# Side-chain requirements of an antibody Fv against a DUF86 domain-containing protein

A largely helical surface that mixes aliphatic, polar and charged side chains poses a problem of balance: a binder must cover nonpolar groups while compensating the polar groups it strips of water. The site examined here, on a DUF86 domain-containing protein from Chloroflexota, was of this kind. All structures and binding outcomes were computed predictions, and none was measured experimentally.

Target sequence: MKSTTKLLHDMLNAIEAIEIYALLSYDVFLADEKTQDAIMYNLIILGEAANQISDDFQTKYPEIPWSSIIGTRNIIIHGYDQVKLQIVWDIIEKNLKLLKVDLFKIIHSND

Starting Fv: VH: QVQLVQSGAEVKKPGASVKVSCKASGYDLKDFPIHWVRQAPGQGLEWMGYIDAGKGKTKYNEKFKGKATMTSDTSASTAYMELSSLRSDDTAVYYCAREGDFTRALLYWGQGTTVTVSS VL: DIVMTQSPSTLSASVGDRVTITCKASQSIRYRLAWYQQKPGKAPKLLISDANFLQSGVPSRFSGSGSGTEFTLTISSLQPDDFATYFCQQHYNGTATFGQGTKLEIK

Predicted complex (target, then binder):
Amino acid sequence: MKSTTKLLHDMLNAIEAIEIYALLSYDVFLADEKTQDAIMYNLIILGEAANQISDDFQTKYPEIPWSSIIGTRNIIIHGYDQVKLQIVWDIIEKNLKLLKVDLFKIIHSND
Amino acid sequence: QVQLVQSGAEVKKPGASVKVSCKASGYDLKDFPIHWVRQAPGQGLEWMGYIDAGKGKTKYNEKFKGKATMTSDTSASTAYMELSSLRSDDTAVYYCAREGDFTRALLYWGQGTTVTVSS
Amino acid sequence: DIVMTQSPSTLSASVGDRVTITCKASQSIRYRLAWYQQKPGKAPKLLISDANFLQSGVPSRFSGSGSGTEFTLTISSLQPDDFATYFCQQHYNGTATFGQGTKLEIK
Repeated sequence: MKSTTKLLHDMLNAIEAIEIYALLSYDVFLADEKTQDAIMYNLIILGEAANQISDDFQTKYPEIPWSSIIGTRNIIIHGYDQVKLQIVWDIIEKNLKLLKVDLFKIIHSND
Repeated sequence: QVQLVQSGAEVKKPGASVKVSCKASGYDLKDFPIHWVRQAPGQGLEWMGYIDAGKGKTKYNEKFKGKATMTSDTSASTAYMELSSLRSDDTAVYYCAREGDFTRALLYWGQGTTVTVSS
Repeated sequence: DIVMTQSPSTLSASVGDRVTITCKASQSIRYRLAWYQQKPGKAPKLLISDANFLQSGVPSRFSGSGSGTEFTLTISSLQPDDFATYFCQQHYNGTATFGQGTKLEIK
């Protein structure tokens, strides 16, 4: 069983991996199935780590959208080939940057 | 094509109960919480709570504890909200809504179910 | 409990006007603020999440700004389809508290 600290770092590492794969444009992302698969895999890792964090800890840090992060993992697992790539790109461009900032703050507070 | 379809309008007498349904399609009901929001005639939106069928959890607005009961049937892809001991001030439109992707903002909404409580 | 307060309650404007609606939170919600549009007899429609993330299919004349405790919704050039009631909503702490609403009416 992974500690909360290790799970938070797993989330952060998954975000950083996605950022590396997403350095290219949306058009490159649409055309490159290998990049799509790598990003999807890391979104699953991110959501799985979030899912393993306790309810008490999630309640302590409500600024993280725990349920929707986990829900996105579930969508990818249940319907990988039906996932809309525009939605994935919007998550990368908009949501992950904010999440990364929030995770950094939580890790450093380590209360 | 996420879609939430709610049961039809209900007319009830004070003291009765009502159970509103919300059928989800285009995704697995277990994957996201379903929120319930009410809107009394001429009034604003009021959050009642949510059910997370995947984790088996509910969270209620304190105002509605003991009044509302949220359940789900994942095999039928349906969430339910039951109101007990109805009073005239329970007359409202009741909405179900699903969270968005990577946001807890409410992206997908049912059409609403009007519950009228009158003598 | 997080209390969300909108202003104004009612706003009269003409087609082509620039319109601003304000939402205040009783405590910091950082950027976890959503805006909804509702027309009579219809469910609310999500316009903006996370203070300024415009939803797919929402016209670019809509924009959001703010963080912490003060937020604004702006419509840069009002269209006939924009006459509706607007709600803000915090999605910060696992609850979903709404503002009282702002009714945008034809002047």

Numbering was sequential along each chain. Binder residues are marked VH or VL, and unmarked residues belong to the target. Each mutant was compared with the parent, the best design up to that point.

## VH T to I at position 103

The replacement of T with I at VH position 103, in CDR-H3, altered a residue whose backbone hydrogen-bonded to S68. When it was introduced, predicted binding declined, and the parent was kept. The mutant could not be placed reliably on the target, so its contacts offered no explanation.

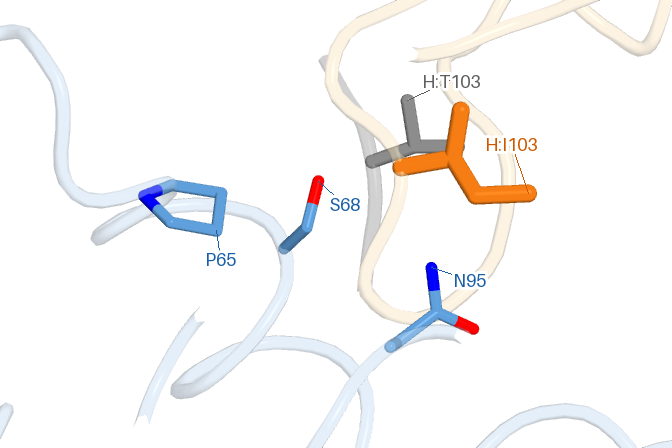
VH T to I at position 103, with the old side chain gray, the new one orange and target residues P65, S68 and N95 blue. Only one of the repeated predictions is pictured each time, with dashes for its possible hydrogen bonds; the text goes by what most predictions agree on, which may be fewer bonds.

## VH E to F at position 99 and VL F to N at position 53

VH E99 in CDR-H3, which hydrogen-bonded to S67, became F, while VL F53 in CDR-L2, which lay against K94, N95 and L98, became N. Once both replacements were made, the modelled interaction was undermined, and neither was retained. No dependable binding geometry emerged. Loss of either the polar contact or the aromatic packing could have been responsible.

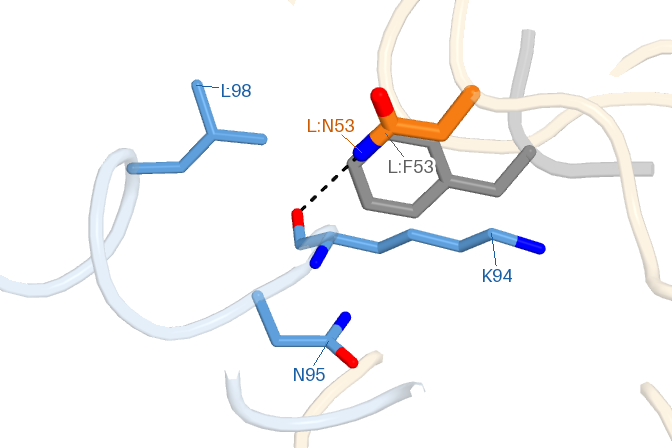
VL F to N at position 53, with target residues K94, N95 and L98.

## VL F to H at position 53 and N to S at position 93

This mutant put H in place of VL F53, beside K94, N95 and L98, and S in place of VL N93, a CDR-L3 residue resting on P62. Predicted affinity increased, and it became the parent. VL H53 packed against K94 alone, and VL S93 only grazed P62. The broader original contacts thus appeared dispensable, although neither replacement could be credited separately.

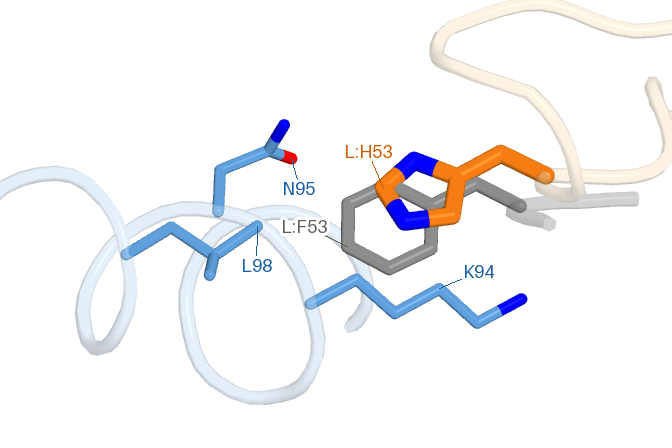
VL F to H at position 53, with target residues K94, N95 and L98.

## VL A to D at position 96

VL A96 in CDR-L3 had no persistent target contact before its replacement with D. When this change was introduced, predicted binding improved, and it was carried forward. VL D96 likewise made no stable contact, while VH R104 lost its hydrogen bond to S67 and VL Y92 its packing against P62. The contacts did not explain the gain.

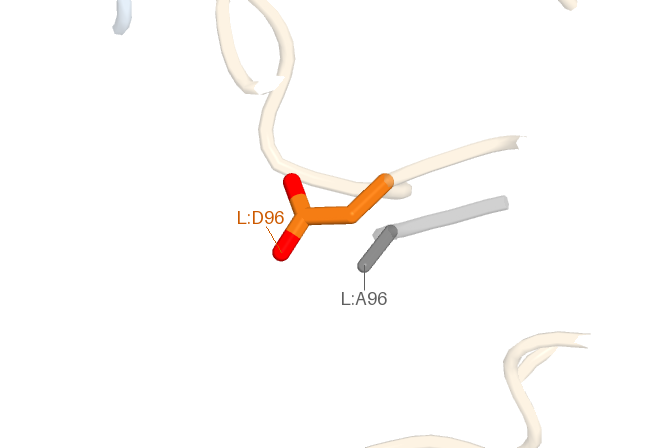
VL A to D at position 96, with no target residue near enough to be drawn.

## VH D to E at position 31 and K to E at position 55

Glutamate replaced both VH D31 in CDR-H1, which hydrogen-bonded to N74 and H78, and VH K55 in CDR-H2, which formed a salt bridge with D55. The computed interaction was severely undermined, and the pair was discarded. The complex could not be modelled with confidence. Charge reversal opposite D55 was a plausible cause, though the longer acid at VH position 31 may have contributed.

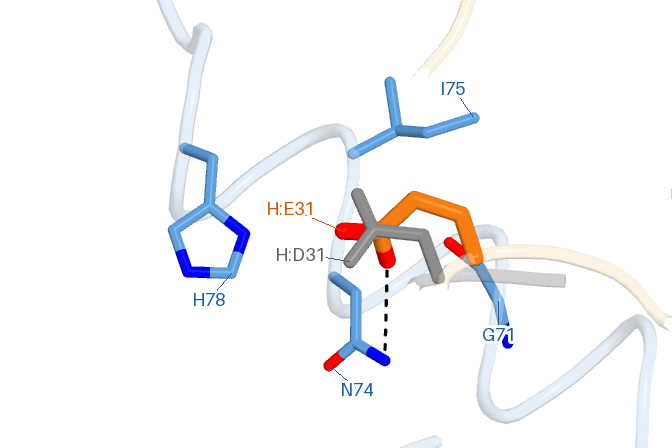
VH D to E at position 31, with target residues G71, N74, I75 and H78.

## VL Y to K at position 31

The replacement of Y with K at VL position 31, in CDR-L1, removed a side chain that packed against L98 and hydrogen-bonded to D102. Predicted affinity rose, giving a new parent. VL K31 made only glancing contact with L98. Its positive charge may have suited the neighbourhood of D102, but no salt bridge was seen.

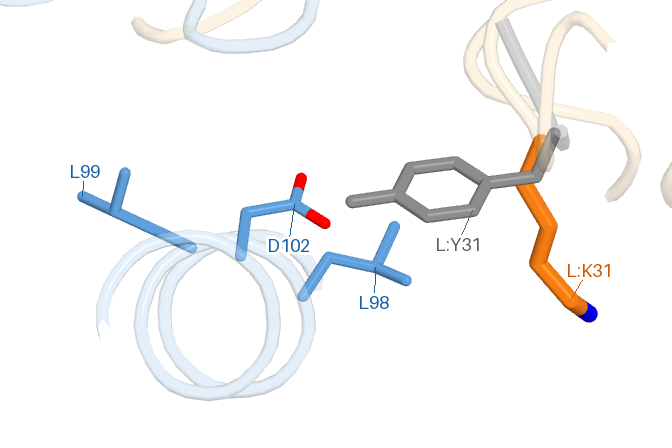
VL Y to K at position 31, with target residues L98, L99 and D102.

## VH F to G at position 102

VH F102 in CDR-H3 sat among L43, L46, I69, T72, I91, N95, L96 and L99, with its backbone hydrogen-bonded to N95. When G took its place, predicted binding declined sharply, and the parent stood. No reliable pose was obtained. Removing the ring presumably emptied a largely hydrophobic pocket and loosened the loop.

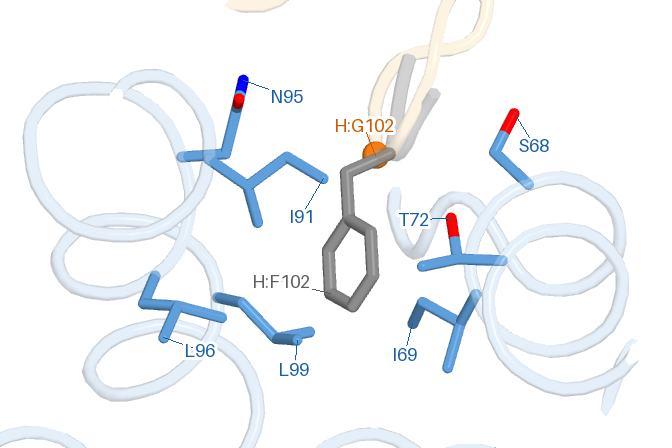
VH F to G at position 102, with target residues S68, I69, T72, I91, N95, L96 and L99.

## VH P to S at position 33 and VL R to Y at position 32

VH P33 in CDR-H1, which rested on S67, became S. VL R32 in CDR-L1, which hydrogen-bonded to the E63 backbone and formed a salt bridge with D102, became Y. Once both were in place, the modelled interaction was strengthened, and this mutant became the parent.

VH S33 hydrogen-bonded to S67 through both backbone and side chain. VL Y32 packed against E63 and L98 and hydrogen-bonded to D102, while VH F102 gained contact with S68. The serine hydroxyl seemed suited to a small polar partner, and the tyrosine to a mixed acidic and aliphatic patch, but their contributions were not separated.

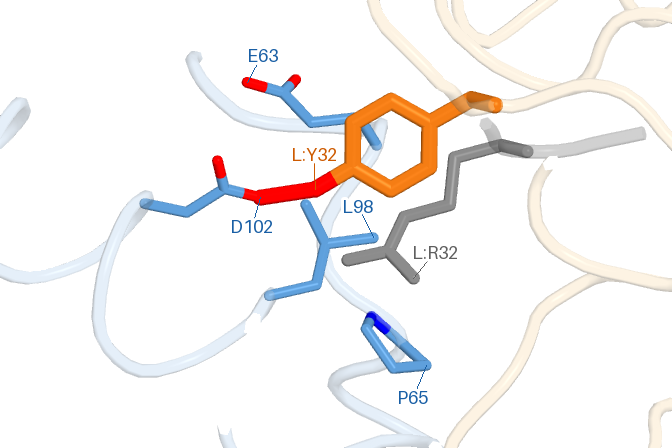
VL R to Y at position 32, with target residues E63, P65, L98 and D102.

## VH S to T at position 33 and G to I at position 100

Here T replaced VH S33, the hydrogen-bonding partner of S67, and I replaced VH G100, a CDR-H3 residue that scarcely reached S68. Predicted affinity fell far below that of the parent, which was retained. VH T33 kept the side-chain bond to S67 but lost the backbone bond, and VH I100 still only brushed S68. VH F102 stopped packing against S68, although new contacts formed elsewhere. Either branched residue may have distorted closely fitted loops.

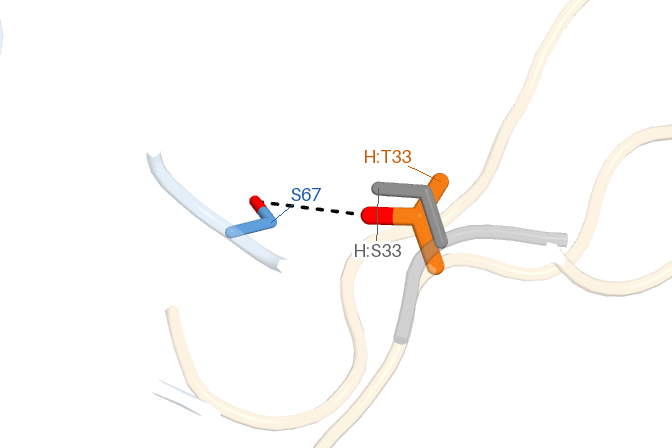
VH S to T at position 33, with target residue S67.

## VL S to N at position 56

VL S56 in CDR-L2 made marginal contact with K94. When N was introduced there, predicted binding held about steady, and the parent was unchanged. VL N56 hydrogen-bonded to D90, while VH S33 lost its side-chain bond to S67, so gain and loss may have cancelled.

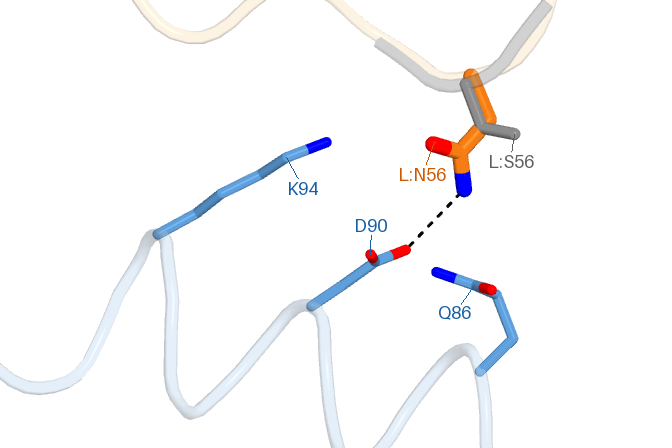
VL S to N at position 56, with target residues Q86, D90 and K94.

## VL L to F at position 54

VL L54 in CDR-L2 hydrogen-bonded to K94 through its backbone. Once it was replaced with F, the computed interaction was essentially preserved, and the replacement was not adopted. The bond persisted, as might be expected of a main-chain contact. New hydrogen bonds from VH K55 to Q58 and VL Y92 to E63 brought no evident benefit.

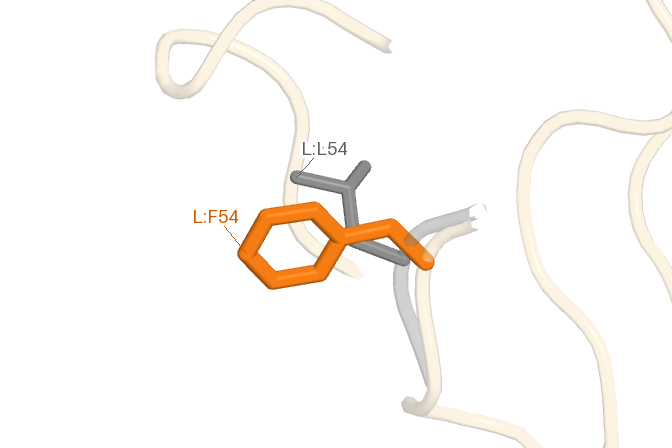
VL L to F at position 54, with no target residue close enough to be shown.

## VL L to N at position 54

The same VL L54, with its backbone bond to K94, was changed to N. Predicted affinity roughly matched that of the parent, which was kept. The backbone bond again survived, though VH S33 lost its side-chain bond to S67. Tolerance of both aromatic and polar residues suggested that this side chain mattered little.

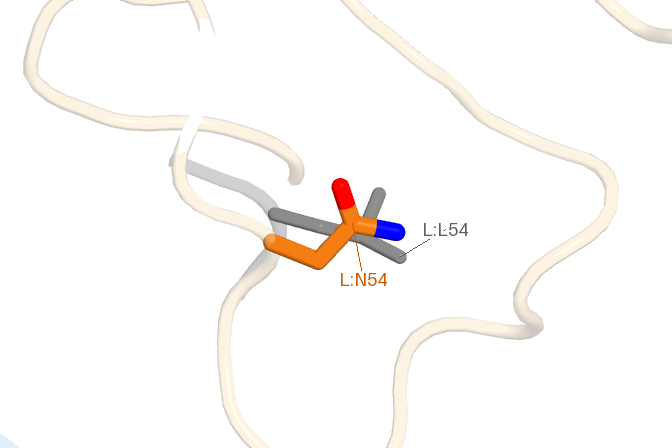
VL L to N at position 54, with no target residue within drawing range.

## VH F to I at position 102

Isoleucine replaced VH F102, which in this parent contacted L46, S68, I69, T72, I91, N95, L96 and L99. Predicted binding declined, and phenylalanine was retained. VH I102 kept much of the packing, but not that with L46, S68 or L99, and lost the backbone bond to N95. Taken with the glycine mutant, this suggested that a smaller hydrophobic group filled the pocket only partly.

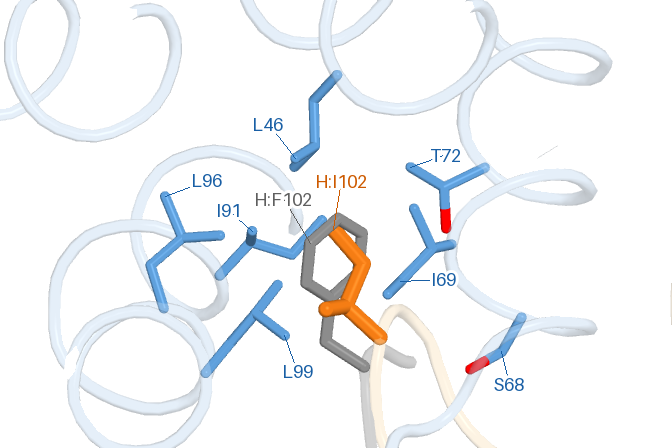
VH F to I at position 102, with target residues L46, S68, I69, T72, I91, L96 and L99.

## VH F to W at position 32

VH F32 in CDR-H1 lay against S68 and I75. Once W was substituted, the modelled interaction was greatly weakened, and the mutant was set aside. VH W32 kept those contacts and added G71, but VH S33 lost its side-chain bond to S67 and VH F102 its packing against S68. The larger ring may have displaced its neighbours.

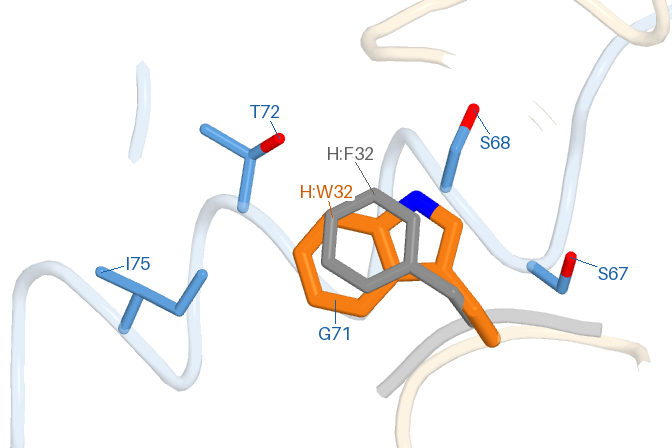
VH F to W at position 32, with target residues S67, S68, G71, T72 and I75.

## VH D to N at position 31 and VL H to N at position 91

Asparagine replaced both VH D31, which touched G71 and hydrogen-bonded to N74, and VL H91 in CDR-L3, which skimmed P62 and E63. Predicted affinity was about equal to the parent's, and neither replacement was carried forward. VH N31 reproduced the aspartate's contacts, suggesting that they required no charge, and VL N91 lightly touched E63. VH R104 gained packing against E63, while VH S33 lost its side-chain bond to S67.

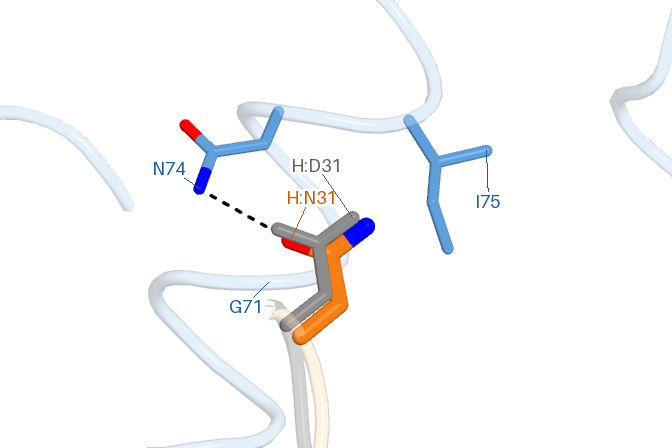
VH D to N at position 31, with target residues G71, N74 and I75.

## VH R to Y at position 104

VH R104 in CDR-H3 rested against P65. When Y was introduced, predicted binding declined steeply, and the parent remained. VH Y104 packed against I64 and P65 and hydrogen-bonded to the W66 backbone and to S67. However, VH S33 lost its bonds to S67, and VH F102 its backbone bond to S68. The tyrosine appeared to make its contacts at the expense of a more favourable network.

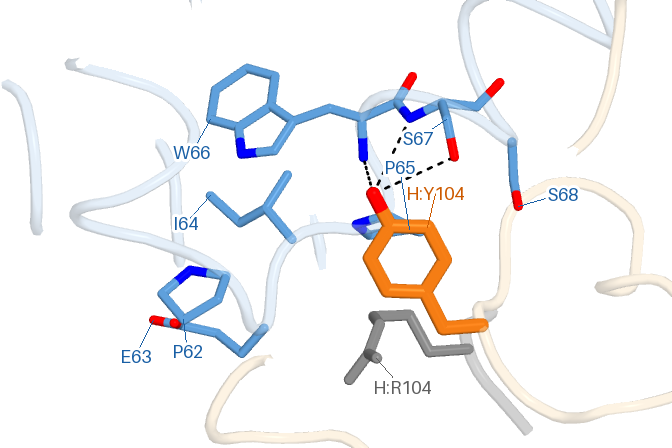
VH R to Y at position 104, with target residues P62 through S68.

## The resulting design and the preferences of the site

The best design combined VH P to S at position 33 with VL Y to K at position 31, R to Y at position 32, F to H at position 53, N to S at position 93 and A to D at position 96. Its predicted binding was far better than that of the starting Fv, and its interface was modelled with confidence.

Best design: VH: QVQLVQSGAEVKKPGASVKVSCKASGYDLKDFSIHWVRQAPGQGLEWMGYIDAGKGKTKYNEKFKGKATMTSDTSASTAYMELSSLRSDDTAVYYCAREGDFTRALLYWGQGTTVTVSS VL: DIVMTQSPSTLSASVGDRVTITCKASQSIRKYLAWYQQKPGKAPKLLISDANHLQSGVPSRFSGSGSGTEFTLTISSLQPDDFATYFCQQHYSGTDTFGQGTKLEIK

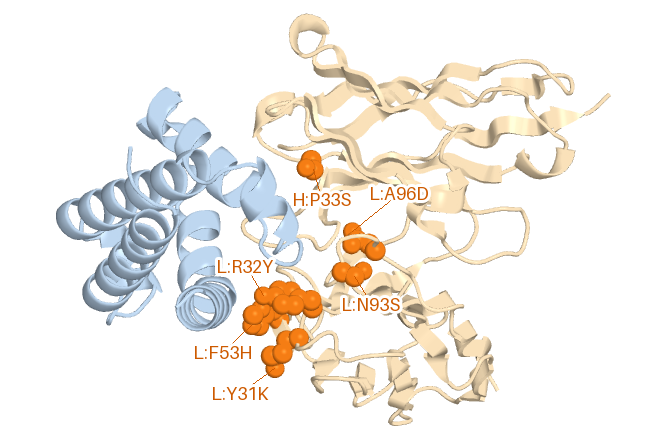
The whole complex, with the target pale blue, the binder pale orange and side chains differing from the start as orange spheres.

The predictions favoured an interface centred on phenylalanine at VH position 102, filling the pocket lined by L46, I69, I91, L96 and L99. Around S67 and S68, they favoured the close-fitting combination of VH F32, VH S33, VH G100 and VH R104. Tyrosine at VL position 32 spanned E63, L98 and D102, while VH K55 and VL R30 paired with the acids D55 and D102, respectively. Lysine at VL position 31 and aspartate at VL position 96 each helped without substantial direct contact. VH position 31 accepted an acid or an amide beside N74, and VL positions 54 and 56 tolerated the replacements tried.

The predictions disfavoured a smaller residue at VH position 102, isoleucine at VH position 103, tryptophan at VH position 32 and tyrosine at VH position 104. On the weaker evidence of paired replacements, they also argued against an acid facing D55 and added bulk at VH positions 33, 99 and 100. Overall, they favoured keeping the pocket filled and its neighbouring loops undisturbed over simply adding contacts.